# A nanobody against an Actinomycetes stress protein

An arginine projected from a helix of the target, a stress protein from Actinomycetes, and joined a second arginine on a nearby strand to form a positively charged patch. The binder facing it was a 126-residue nanobody.

Target sequence: MIRNVVVGRVREGVPAEAIERGLQALRDLTVDGVDFRLVAGLDLGLREGGASFAITGDFVDEDAYRTYDLDAEHNRIRAEMFAPISEIILRVQFRLPD

Starting nanobody: QVQLVESGGGLVQAGGSLRLSCAASGRTFSIDGYGWFRQAQGKEREFVATINVGTGVTYYTNSVKGRFTISRDDATNTVYLQMNSLKPEDTAIYYCAAAEVEIYLDNPPPSLYAYWGQGTQVTVSS

The predicted pose of the binder on its target:
Amino acid sequence: MIRNVVVGRVREGVPAEAIERGLQALRDLTVDGVDFRLVAGLDLGLREGGASFAITGDFVDEDAYRTYDLDAEHNRIRAEMFAPISEIILRVQFRLPD
Amino acid sequence: QVQLVESGGGLVQAGGSLRLSCAASGRTFSIDGYGWFRQAQGKEREFVATINVGTGVTYYTNSVKGRFTISRDDATNTVYLQMNSLKPEDTAIYYCAAAEVEIYLDNPPPSLYAYWGQGTQVTVSS
Repeated sequence: MIRNVVVGRVREGVPAEAIERGLQALRDLTVDGVDFRLVAGLDLGLREGGASFAITGDFVDEDAYRTYDLDAEHNRIRAEMFAPISEIILRVQFRLPD
Repeated sequence: QVQLVESGGGLVQAGGSLRLSCAASGRTFSIDGYGWFRQAQGKEREFVATINVGTGVTYYTNSVKGRFTISRDDATNTVYLQMNSLKPEDTAIYYCAAAEVEIYLDNPPPSLYAYWGQGTQVTVSS
């Protein structure tokens, strides 16, 4: 089991609603042949100067993650809803304990 | 491991054009963006252009906007920098770079790029 973690920071002045539209599009996304659990949310503002949102996805293996990452609708959502509002997006994948 | 190899540098007269190429090989799956940086003699390395792999979004430093175009051929995993209307101020070593983060900044620091080529010299004579 692999957990993908995405952390992004948006440009100054971007309203929370624009971020939430992108997160909801990802929550609604399905990818044929790939089962995954996606959780996403806005930063709570508990610390200054941090990120704006986070996304987690759990995948059975690297091939499942790779199929999700290369999916055309997934990448359309990235291009149309996240790229116009974002400054930087970081990703990390790590193994979950059995 | 990702390897980057630049080519296409050389000597050109002011007003001329060059096309730089950067061939990427190895574990390129993890690369979210490619960029070009340049370093003139006695100066720090500076950002030129970047392209995001998945989205295709590009950014350019102000001094090259309208003259330089970054592009990527997905089939050959090659990144290009088309340089038109070259000026003597464009003389530098040009480096290809690759990042494992999505960068939408218009002046990203070199530290965001994990992999670097050895560079190709571009010399623009007056």

All structures and binding effects were computed, not measured. Each candidate was built on and compared with the baseline, the best design up to that point. Mutations always belonged to the binder, and numbering was sequential along each chain, not by an antibody scheme.

## E102D and A114S

In CDR3, Glu102 formed salt bridges with the target's Arg78 and Arg91, packed against Arg91 and Ile89, and shared a backbone hydrogen bond with Ile89. Ala114 had no lasting contact.

Carrying both mutations, the binder was predicted to bind more strongly, and it became the baseline. Asp102 kept everything but the Arg91 packing, while Ser114 made no steady contact. The shorter acid may have fitted better between the arginines, though the pair left the credit uncertain.

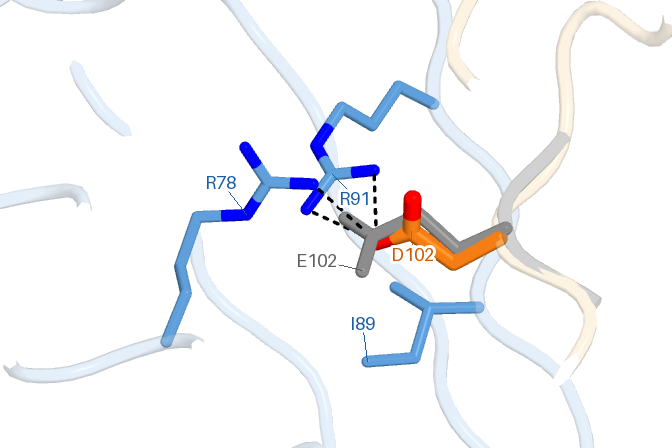
E102D near target Arg78, Ile89 and Arg91, with the old side chain gray, the new one orange and target residues blue. Here and below, any dashes link polar atoms that lie close in one sampled model; the text follows the consensus of the predictions, so the two can differ.

## N52T and Y104L

Asn52 in CDR2 grazed the target's Arg78. Tyr104 in CDR3 lay against target Ala83, Ser86 and Glu87, with hydrogen bonds involving its backbone to Arg11 and Glu87.

For predicted binding, the pair was severely detrimental. No reliable pose emerged. Losing the well-connected tyrosine seemed the likelier cause.

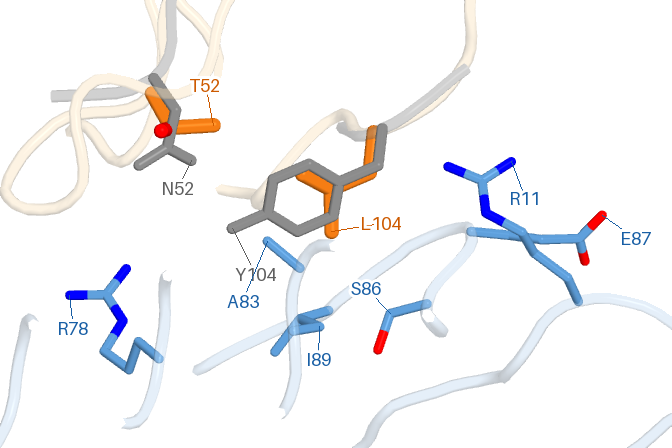
Y104L and N52T with target Arg11, Arg78, Ala83, Ser86 and Glu87.

## F29M

Phe29 in CDR1 rested against the target's Arg66.

The mutant was expected to bind about as well as the baseline, which was retained. Methionine made the same contact, suggesting that an aromatic ring was unnecessary here.

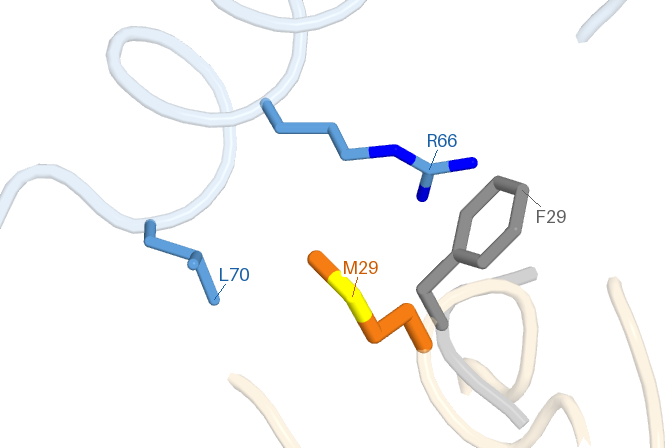
F29M beside target Arg66 and Leu70.

## T55K and L105Q

Thr55 in CDR2 sat against the target's helical Arg78 and Ala79, and Leu105 in CDR3 against its Glu87.

With these mutations, predicted affinity fell sharply. The model could not place the binder confidently. Lysine may have been repelled by Arg78, or glutamine may have weakened nonpolar packing.

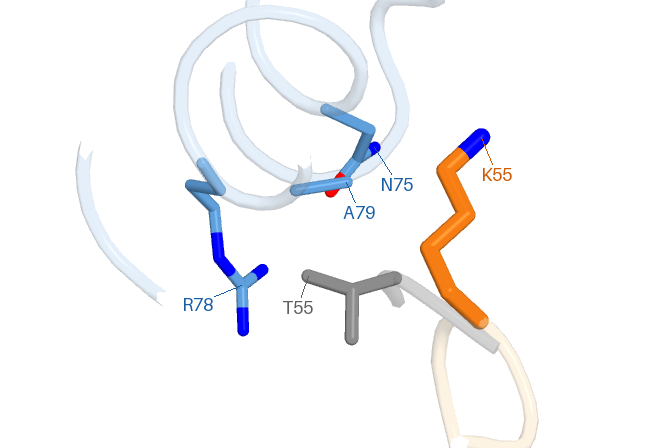
T55K near target Asn75, Arg78 and Ala79.

## Y104D and L112H

Tyr104 covered the target's Ala83, Ser86 and Glu87, while Leu112, also in CDR3, touched its Ile88.

The variant was predicted to lose much of its affinity. Its pose was uncertain. Aspartate probably supplied too little surface and an unwelcome charge near Glu87, although histidine could also have contributed.

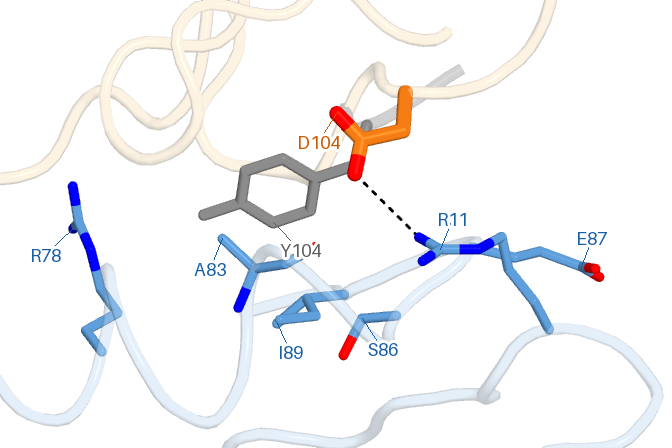
Y104D with target Arg11, Ala83, Ser86 and Glu87.

## D102G

Asp102 bridged the target's Arg78 and Arg91 and lay along its Ile89.

With glycine in place, modelled binding was weaker. The backbone bond to Ile89 survived, but both salt bridges and the packing vanished. Binder Tyr104 gained contact with Ile89, apparently too little to replace the charge pairing.

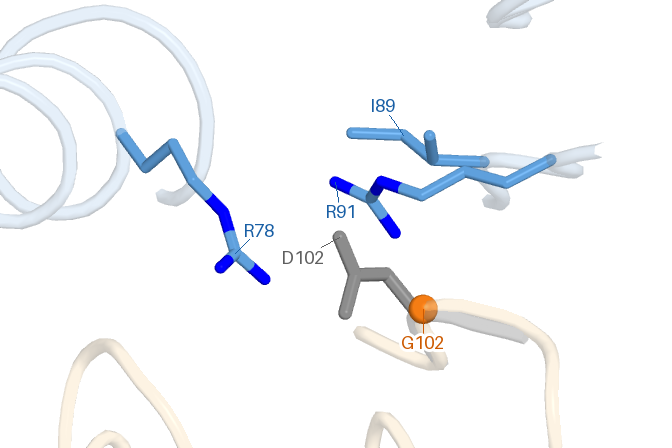
D102G near target Arg78, Ile89 and Arg91.

## N52W and T55V

Asn52 only brushed the target's Arg78, whereas Thr55 packed against Arg78 and Ala79.

Carrying both mutations, the binder formed a weaker predicted interaction. No dependable pose was found, so tryptophan's bulk and the loss of threonine's hydroxyl both remained possible causes.

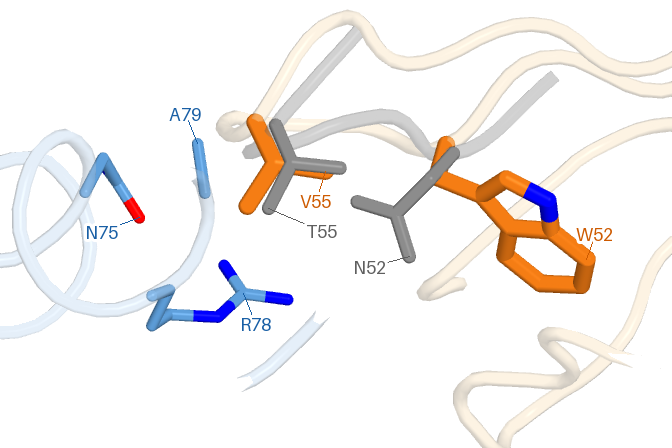
T55V and N52W beside target Asn75, Arg78 and Ala79.

## D102E and Y104F

Asp102 paired with the target's Arg78 and Arg91, and Tyr104 spanned its Ala83, Ser86 and Glu87.

This combination was highly detrimental to computed binding. It yielded no trustworthy pose. Because the starting design had docked with Glu102, the missing tyrosine hydroxyl was a suspect, though Tyr104's backbone bonds did not explain why it should matter.

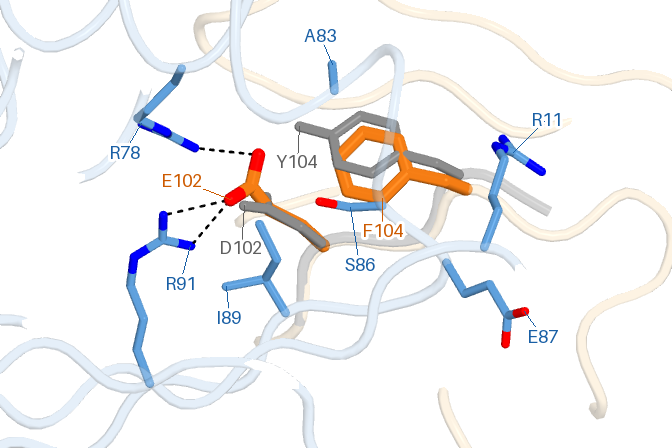
Y104F and D102E with target Arg11, Arg78, Glu87, Ile89 and Arg91.

## Y104K

Tyr104, with its packing and its bonds to the target's Arg11 and Glu87, was now mutated alone.

The mutant was expected to bind far less avidly. Its placement was unresolved. Even a charge complementary to Glu87 did not compensate, suggesting, in line with the leucine, aspartate and phenylalanine candidates, a need for tyrosine's particular shape and polarity.

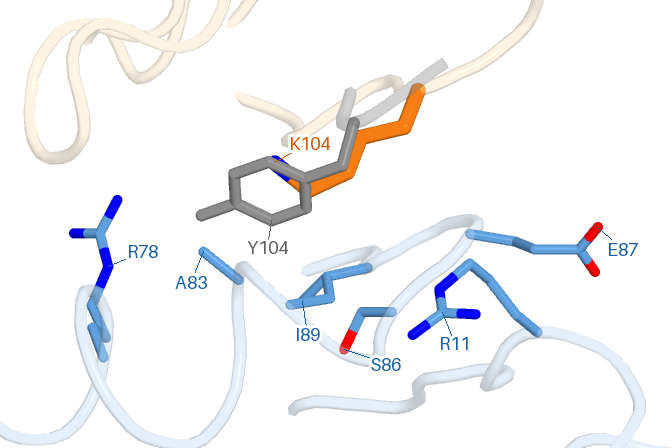
Y104K near target Arg11, Ala83, Ser86 and Glu87.

## D32G

Asp32 in CDR1 formed a salt bridge with the target's Arg91.

When glycine replaced it, predicted affinity fell. No convincing pose remained. The mutation removed a negative charge near the arginines and may also have loosened the loop.

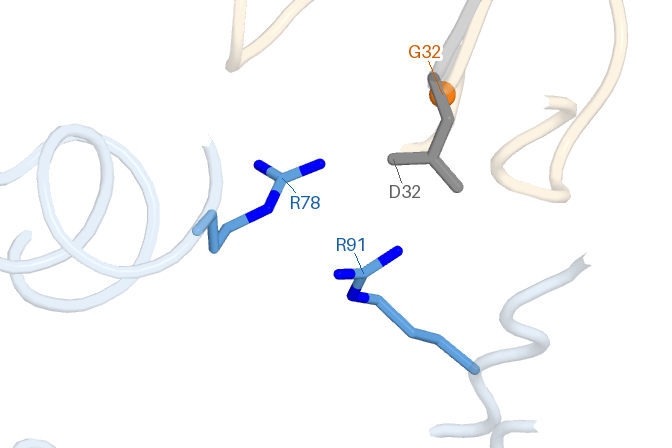
D32G beside target Arg78 and Arg91.

## G54M and V101L

Gly54 in CDR2 skimmed the target's Asn75 and Arg78, and Val101 in CDR3 contacted its Leu90.

The variant gained predicted affinity and became the baseline. Met54 packed against Asn75 and Arg78, and Leu101 kept the Leu90 contact, while binder Asp32 lost its bridge to Arg91. Either larger side chain could have improved the packing.

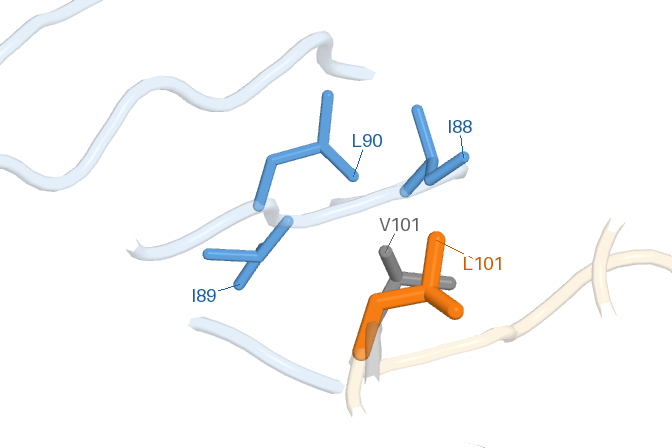
V101L beside target Ile88, Ile89 and Leu90.

## F29M on the new baseline

Phe29 still leaned on the target's Arg66.

With methionine there, computed binding was about the same, so phenylalanine stayed. The Arg66 contact again persisted, consistent with either side chain supplying enough nonpolar surface.

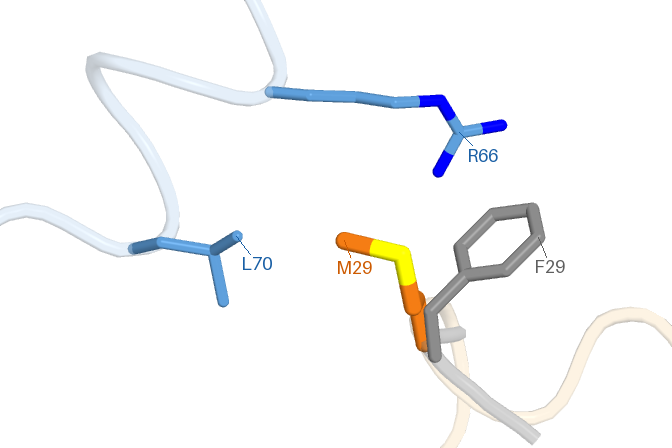
F29M near target Arg66 and Leu70.

## D102E

Asp102 still engaged the target's Arg78, Arg91 and Ile89.

Carrying glutamate, the binder formed a weaker modelled interaction. The contacts were unchanged and so did not explain the loss. The extra methylene may have cost more to hold in position, which would also account for the first candidate's gain.

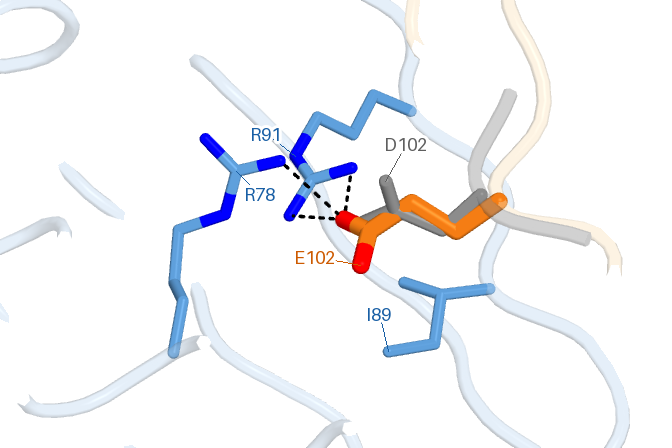
D102E with target Arg78, Ile89 and Arg91.

## Y59D

Tyr59 in CDR2 hydrogen-bonded to Arg11, on a target loop.

For predicted binding, the mutation was beneficial, and it entered the baseline. Yet Asp59 made no stable contact, and binder Tyr104 lost its own bond to Arg11. Longer-range attraction to that arginine was conceivable, but the contacts offered no explanation.

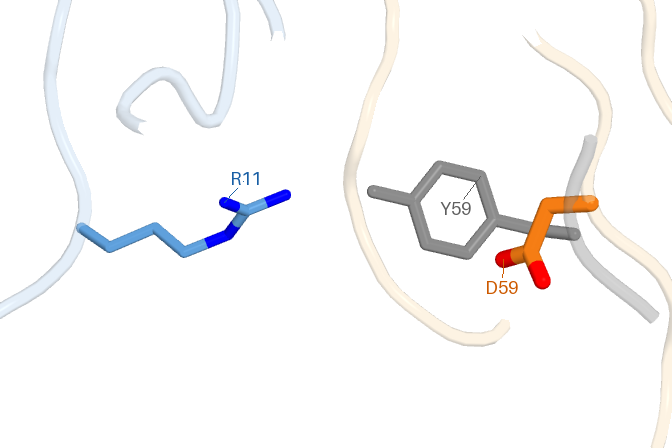
Y59D beside target Arg11.

## M54G

Met54 by now lay against the target's Leu70, Asn75 and Arg78.

The mutant was expected to bind more avidly and became the baseline. Gly54 hardly reached the target, and binder Asp32 lost a salt bridge with Arg78. However, binder Val57 gained contact with target Ala79, and Tyr104 recovered its Arg11 bond. Removing bulk probably let CDR2 settle against the helix, and it hinted that V101L had driven the earlier paired gain.

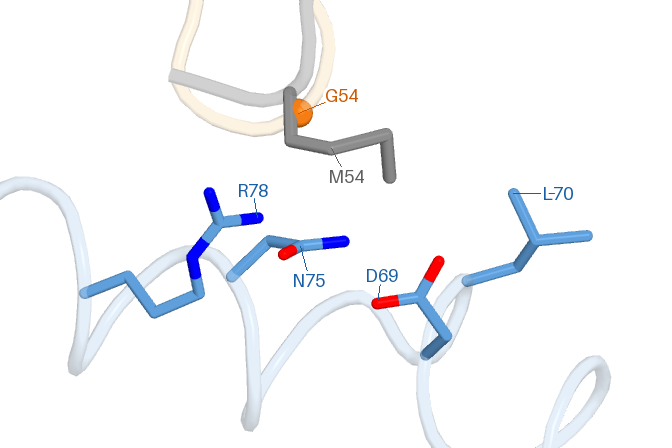
M54G near target Asp69, Leu70, Asn75 and Arg78.

## G54Q

The restored Gly54 lightly touched the target's Asn75 and Arg78.

When glutamine went in, predicted affinity dropped steeply. Gln54 hydrogen-bonded to Asn75 and packed against Arg78, but binder Val57 lost target Ala79. As with methionine, a long side chain seemed to gain local contacts at the expense of the loop's fit.

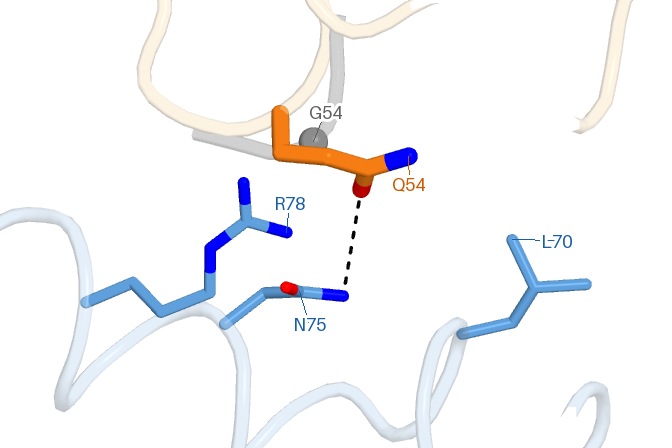
G54Q beside target Leu70, Asn75 and Arg78.

## T55D and I103N

Thr55 rested on the target's Arg78 and Ala79, while Ile103 in CDR3 had marginal contact with its Glu87.

The variant was predicted to lose affinity heavily. No pose could be assigned with confidence. Aspartate may have disturbed a snug helix contact despite the nearby positive charge, or asparagine may have unsettled CDR3.

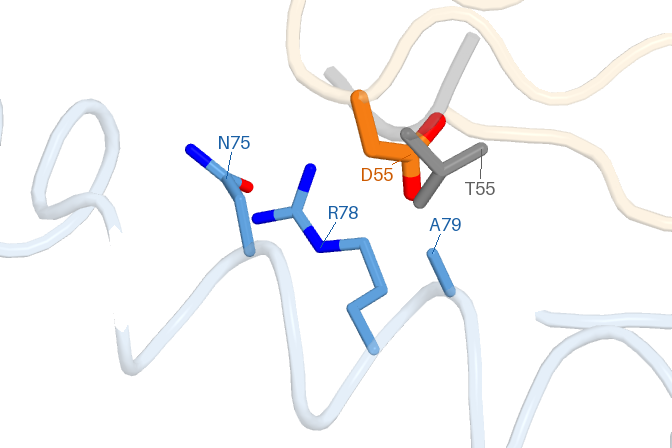
T55D near target Asn75, Arg78 and Ala79.

## The final design

The best design came from the M54G candidate and differed from the start by Y59D, V101L, E102D and A114S. It had a confidently modelled interface and far stronger predicted binding than the starting nanobody.

Final sequence: QVQLVESGGGLVQAGGSLRLSCAASGRTFSIDGYGWFRQAQGKEREFVATINVGTGVTDYTNSVKGRFTISRDDATNTVYLQMNSLKPEDTAIYYCAAAELDIYLDNPPPSLYSYWGQGTQVTVSS

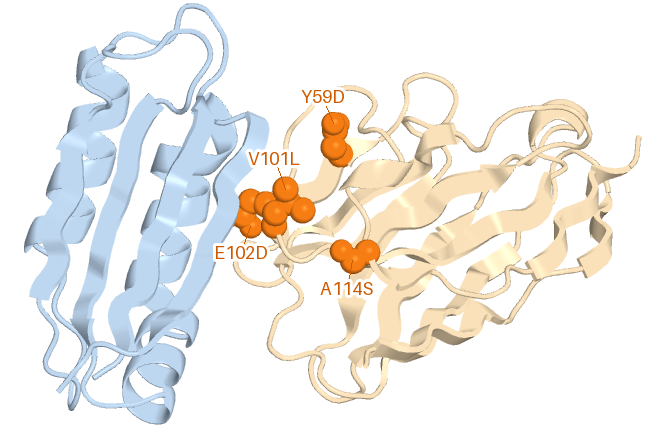
The final complex, with the target pale blue, the binder pale orange and side chains that differ from the start as orange spheres.

## What this target wanted

The predictions favored a CDR3 laid along the target's strand, with backbone bonds from Asp102 to target Ile89 and from Tyr104 and Leu105 to target Glu87. Position 102 needed a short acid between target Arg78 and Arg91, and position 104 was best left as tyrosine. Leucines at 101 and 105 supplied packing against target Leu90 and Ile88, respectively.

Against the target's helix, the predictions favored Gly54, with Thr55 and Val57 meeting target Ala79. Aspartate was preferred to tyrosine at 59 and to glycine at 32, although neither made a steady final contact. Position 29 accepted phenylalanine or methionine.

The mutations to avoid were long side chains at 54, lengthening or removing the acid at 102, and replacing Tyr104. Every candidate that altered Thr55 also lost predicted binding, though always alongside a second mutation.